Designing a nanobody against a PemK/MazF family toxin

This site on a bacterial type II toxin-antitoxin system toxin, of the PemK/MazF family, poses a mixed chemical problem. Greasy side chains lie beside a polar loop and a strand, so a binder must cover hydrophobic surface while replacing the hydrogen bonds of any water it displaces.

Target: MTNFNFGDVVLLPFPFTNQTNTKQRPAVIISSQIYNITRPDVVVMAITSKQKQDADPLTLKLKNWEIAGLLKQSCIKPVMATIEKNIIVKKLGHLPPEDLQPLEHLIQKVLGNAN

Starting nanobody: EVQLQASGGGLVQAGGSLRLSCAASGRTSDNEIRAWFRQAPGKEREFVTAISGSGGGASYTDSVKGRFTISRDNAKNTVYLEMNSLKPEDTAVYYCATFFFDLRGSTVFFTVKIYWGQGTQVTVSS

In silico complex, binder last:
Amino acid sequence: MTNFNFGDVVLLPFPFTNQTNTKQRPAVIISSQIYNITRPDVVVMAITSKQKQDADPLTLKLKNWEIAGLLKQSCIKPVMATIEKNIIVKKLGHLPPEDLQPLEHLIQKVLGNAN
Amino acid sequence: EVQLQASGGGLVQAGGSLRLSCAASGRTSDNEIRAWFRQAPGKEREFVTAISGSGGGASYTDSVKGRFTISRDNAKNTVYLEMNSLKPEDTAVYYCATFFFDLRGSTVFFTVKIYWGQGTQVTVSS
């Protein structure tokens, strides 16, 4: 069984946003270590290579997408899903610290707090 | 509720061919994705191929590209997997699955619903 950690970039066998095609799409694991160890599923956020989205406060442009194993400039979108680990095609990489801290902030913005 | 029936497995020699079928009954959607996964003895279940509800988009894991072809017949609500140039490492139980996504409206969080069929055994002898 492959271990998955917060910030891992994985490849899924389908897109989250367009079910008229089945192109494999990246996502980032956002579930905690305790969640990932104890459950058959993980929680992910969608990654897209579509750029030039102006001033969307609920997206994160990745600074170090190449190190994370992505082939194109990419951003993380506010689309979350719970998925079974056994449908993950493979691990592409892991977000470096420069992108992890903004990701933690994005998660807080999406899930809400008193800010 | 979707029920999936996979069939067409069997024993075949390396280099041979098989055709698997996955018939769906119950409520289906044009937005469903139908997929095949496989599980070899002692290994985790792995993705093989998927096809969109329209049949216009298909994807394959690298190890089967060029050898396997997925198709669907929407009149019969059935998906087929043509497996050619079979190798001993293709030996596995093959599972049909369908994925449903609730993409109506903007949503922050949703669950992918997955329905699994019974497996069908494919054995490739050397």

All structures and binding outcomes here come from computer prediction, not measurement. Residues are numbered sequentially along each chain, without an antibody numbering scheme. Every replacement is in the binder, and each mutant is built on and compared with the current lead, initially the starting nanobody.

Binder Ser59, in CDR2, hydrogen-bonds to target Thr22 and rests against it. Would S59G be a gain or a loss for predicted binding?

Prediction: A loss. No reliable binding pose emerges. Glycine removes the hydroxyl and loosens the backbone, either of which might unsettle this contact.

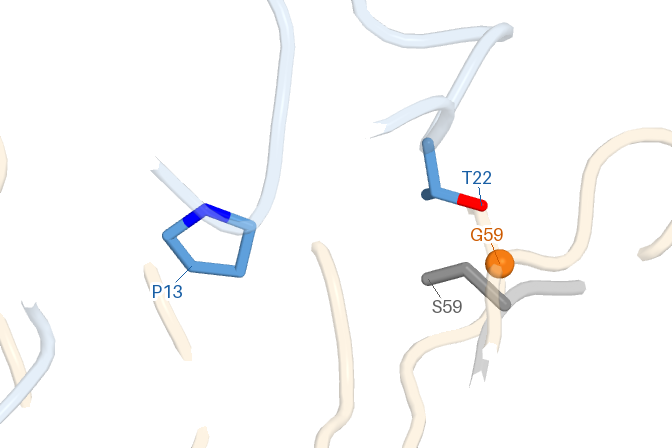
S59G near target Pro13 and Thr22, with the old side chain gray, the new one orange and target residues blue, as in all close-ups. The close-ups each come from a single predicted structure, whose polar contacts are dashed; a bond that most other predictions lack is treated as absent in the text.

Binder Phe99, in CDR3, lies against target Phe14. Does F99L weaken the modelled interaction?

Prediction: No, it is essentially unaffected. Leucine still meets Phe14, suggesting that this hydrophobic contact does not require a ring. The current lead stays.

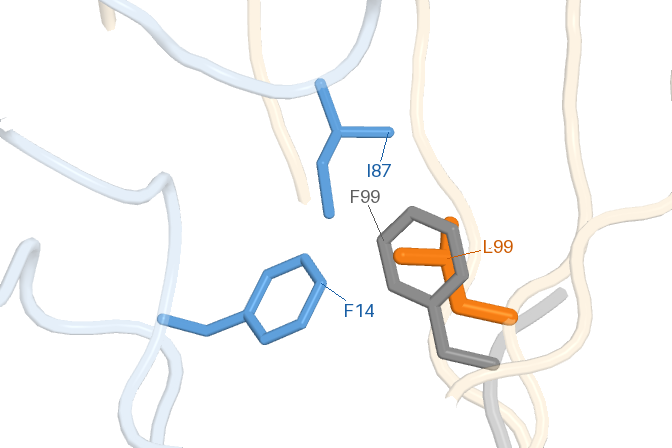
F99L beside target Phe14 and Ile87.

Binder Ser52 grazes target Thr22, Phe100 has no consistent partner, and Phe101 contacts target Phe14 and Gln19. Might a mutant with S52E, F100T and F101K be expected to bind more poorly?

Prediction: Yes, poorer binding is expected, with no dependable pose. Putting charged lysine against a hydrophobic ring may be costly, but no single replacement can be blamed.

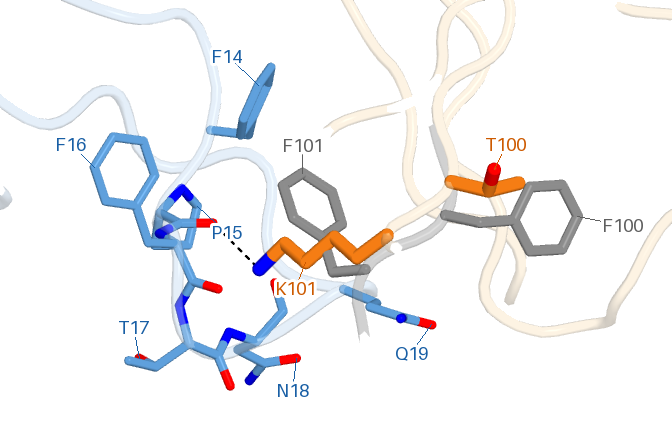
F101K and F100T beside target residues Phe14 through Gln19.

Binder Gly57, in CDR2, hydrogen-bonds through its backbone to target Thr22. Would G57Y help or hurt predicted binding?

Prediction: It would hurt. The complex is no longer modelled with confidence, perhaps because a broad, rigid ring fits badly beside this polar loop.

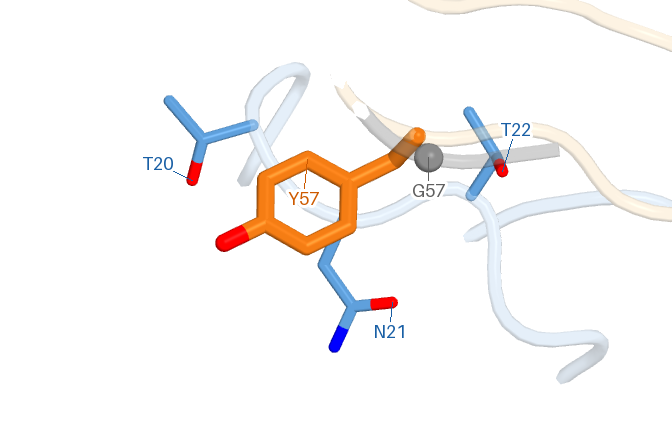
G57Y near target Thr20, Asn21 and Thr22.

In binder CDR2, Ser52 brushes target Thr22 and Ser59 bonds to it, while Gly53 and Ser54 make no lasting contact. Do S52G, G53Y, S54N and S59V together weaken the modelled interaction?

Prediction: Yes, they weaken it, leaving the pose uncertain. Valine, like glycine earlier, lacks the hydroxyl of Ser59, although the other replacements could also contribute.

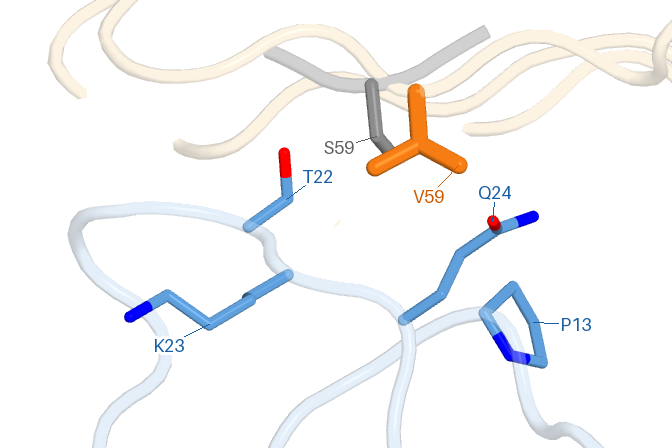
S59V near target Pro13, Thr22, Lys23 and Gln24.

Binder Phe109 leans on target Met80, and Phe110 covers target Phe16, Val79 and Ala81 while pairing backbones with Met80. Might F109P and F110L, with S54A at a noncontacting position, be expected to reduce binding?

Prediction: Yes, binding should be poorer, and no convincing pose appears. Proline could distort the CDR3 segment that pairs with the target strand, though its effect is not isolated.

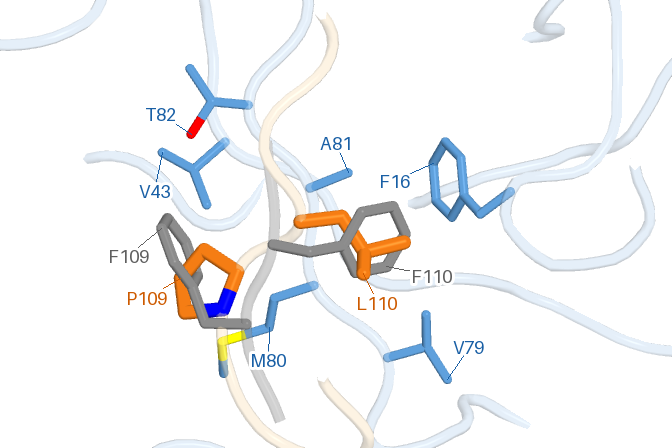
F110L and F109P near target Phe16, Val43 and Val79 through Thr82.

The backbones of binder Gly57 and Ala58 bond to target Thr22, while Phe110 fills the patch beside target Met80. Would G57K, A58P and F110V together be a predicted gain or loss?

Prediction: A gain, and this mutant becomes the current lead. Lys57 keeps its backbone bond, Pro58 only skims Thr22, and Val110 retains the Met80 bond but gives up the ring's packing. These contacts do not explain the improvement.

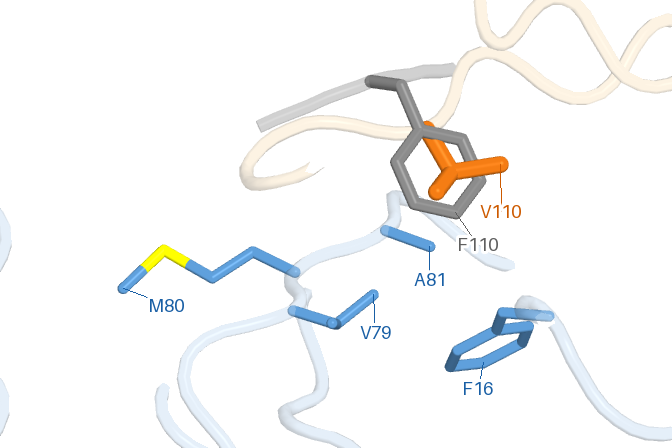
F110V beside target Phe16, Val79, Met80 and Ala81.

Binder Phe99 now touches target Phe14 and Ile87, while Val108 and Val110 pair backbones with target Met80. Do F99W, V108T and V110F weaken the modelled interaction?

Prediction: No, it tightens, and all three carry forward. Trp99 additionally reaches target Pro13, and Thr108 preserves the pairing. The restored Phe110 covers target Phe16, Val79 and Ala81 and makes backbone bonds to both Met80 and Thr82. Elsewhere, binder Ser52 gains a bond to target Thr20 as Ser59 loses one to Thr22. Fuller hydrophobic coverage and longer strand pairing plausibly help, but the credit belongs to the set.

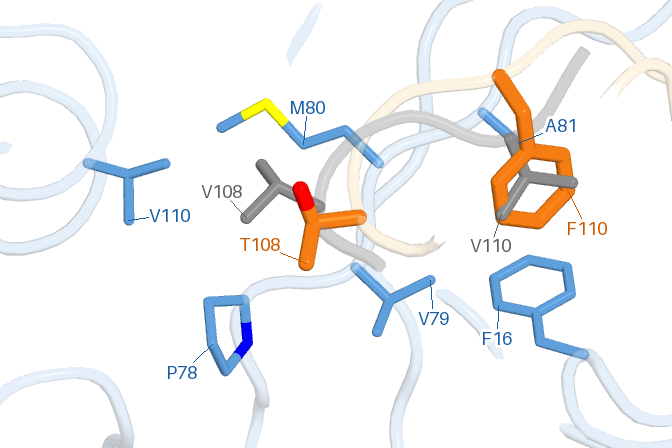
V110F and V108T near target Phe16, Pro78 through Ala81, and Val110.

Binder Ile114, in CDR3, sits against target Glu84 and Ile87. Might the I114Y mutant be expected to bind more poorly?

Prediction: Yes, far more poorly, with no trustworthy pose. The space probably suits a compact aliphatic group better than a long ring tipped with a hydroxyl.

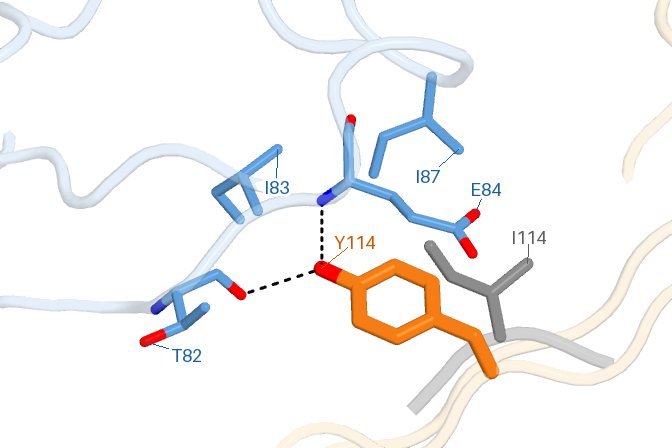
I114Y beside target Thr82, Ile83, Glu84 and Ile87.

Binder Ile33 contacts target Gln19 and Thr20, Ser52 bonds to the Thr20 backbone, and Phe109 and Phe110 lie along the target strand around Met80. Would I33L, S52T, F109L and F110D add up to a predicted gain or loss?

Prediction: A large loss, and the pose becomes unreliable. Burying aspartate's charge in a hydrophobic patch is a likely cause, though the replacements cannot be separated.

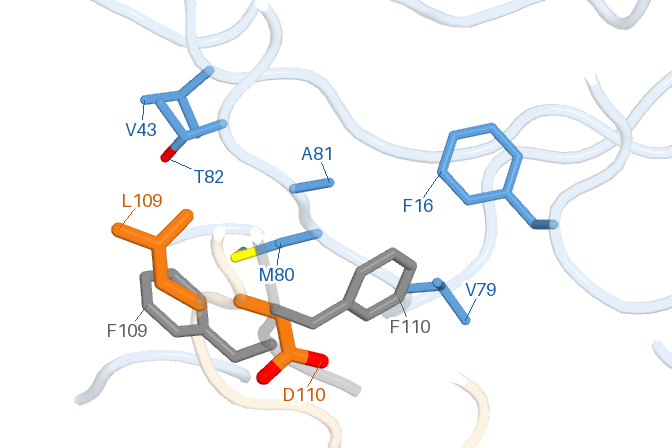
F110D and F109L near target Phe16, Val43 and Val79 through Thr82.

Binder Ile33, in CDR1, rests on target Gln19 and Thr20. Does I33V alone weaken the modelled interaction?

Prediction: No, it tightens, giving a new current lead. Valine keeps Thr20 and trades Gln19 for Thr22. Being one carbon smaller may let it nestle better against the loop.

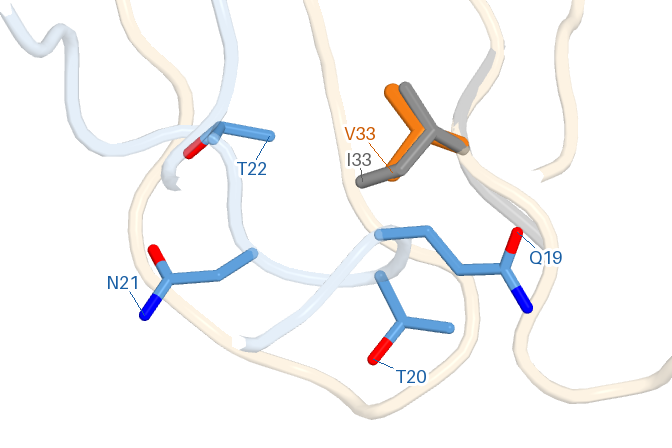
I33V beside target Gln19, Thr20, Asn21 and Thr22.

Binder Leu103, in CDR3, has no regular contact with the target. Might L103R be expected to lower affinity?

Prediction: Yes, lower affinity is expected. Arginine merely grazes target Asn18. Binder Asn31 and Val33 lose target Thr20, and Trp99 loses target Ile87. New contacts with target Thr22 and Ile87 form elsewhere, but apparently do not offset this shift.

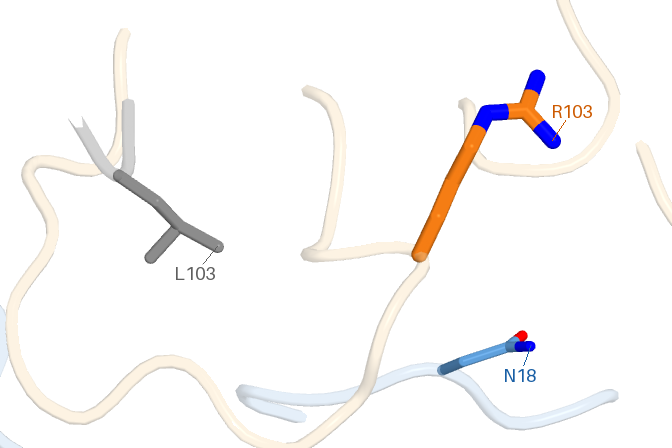
L103R near target Asn18, with the old binder overlaid on the new pose.

Binder Phe110 covers target Phe16, Val79 and Ala81 and pairs backbones with Met80 and Thr82. Would F110P be a gain or a loss for predicted binding?

Prediction: A large loss, with no credible pose. Proline lacks both the aromatic ring and the backbone NH, so it probably disrupts packing and strand pairing at once.

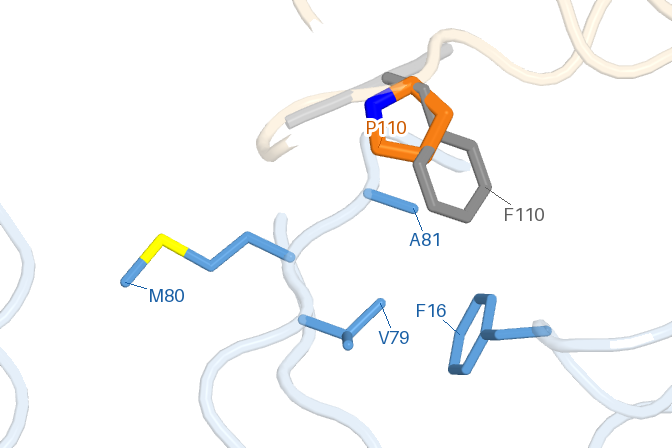
F110P beside target Phe16, Val79, Met80 and Ala81.

Binder Ser29, in CDR1, makes no sustained target contact. Does S29G weaken the modelled interaction?

Prediction: Yes, it does. Gly29 also stays clear of the target, yet binder Asn31 and Val33 lose target Thr20, and Trp99 loses target Ile87. The effect seems indirect, possibly through a changed loop shape.

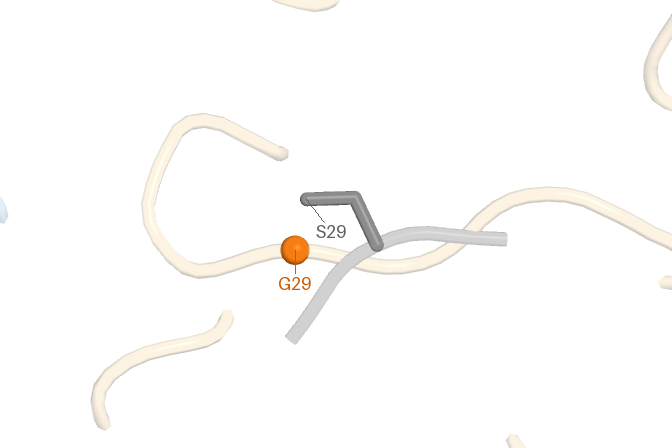
S29G with the old binder overlaid on the new pose and no target residue near enough to draw.

Binder Ser29, Glu32 and Leu103 lack stable target contacts, and Pro58 just brushes target Thr22. Might a mutant combining S29G, E32S, P58A and L103R be expected to bind more poorly?

Prediction: No; it should bind better, and it becomes the current lead. Arg103 now hydrogen-bonds to the backbone of target Phe16, while the other three positions change little in contact. Binder Gly53 gains a backbone bond with target Thr20, as Ser52 and Lys57 lose their bonds to that loop and Asn31 loses its contact. Since S29G and L103R each fare worse alone, their effects appear to depend on the accompanying replacements.

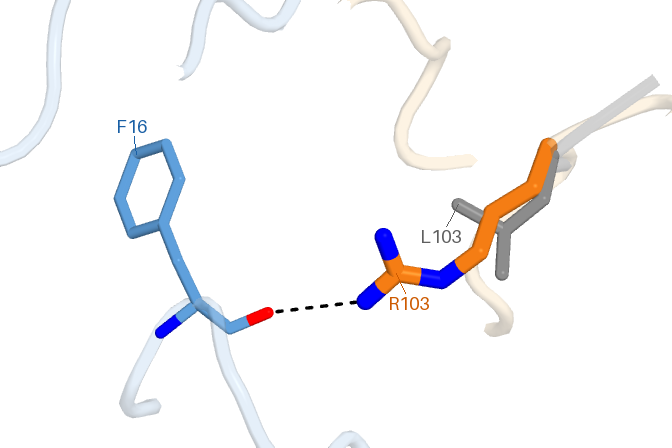
L103R beside target Phe16.

This mutant is the best overall. It carries S29G, E32S, I33V, G57K, F99W, L103R and V108T, and is predicted to bind far better than the start, although its modelled interface is only moderately confident.

Final nanobody: EVQLQASGGGLVQAGGSLRLSCAASGRTGDNSVRAWFRQAPGKEREFVTAISGSGGKASYTDSVKGRFTISRDNAKNTVYLEMNSLKPEDTAVYYCATWFFDRRGSTTFFTVKIYWGQGTQVTVSS

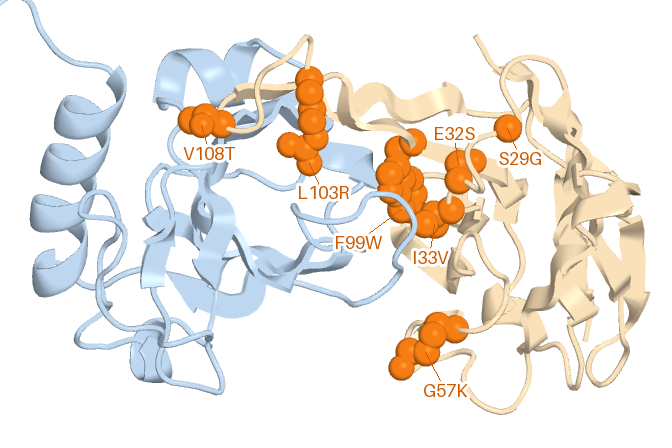
The final complex, with the target pale blue, the binder pale orange and side chains that differ from the start as orange spheres.

For this target, the predictions favor a CDR3 that pairs its backbone, at binder positions 108, 110 and 112, with target Met80 and Thr82, surrounded by hydrophobic packing. Binder position 110 suits phenylalanine, though valine is tolerated in one combination. Hydrophobic groups at 99 and 101 cover target Phe14, and compact Ile114 meets target Glu84 and Ile87. The binder's framework adds Phe37 against target Ile87 and Phe47 against target Pro13 and Val89.

At the target's polar loop, the predictions favor a small valine at binder position 33 and hydrogen bonds to the target backbone, with Arg103 appearing in an improvement only alongside other replacements. They disfavor proline at 110, tyrosine at 57 or 114, and glycine at 59. Proline at 109 and charges at 101 or 110 also look risky, though these occur only in combined mutants.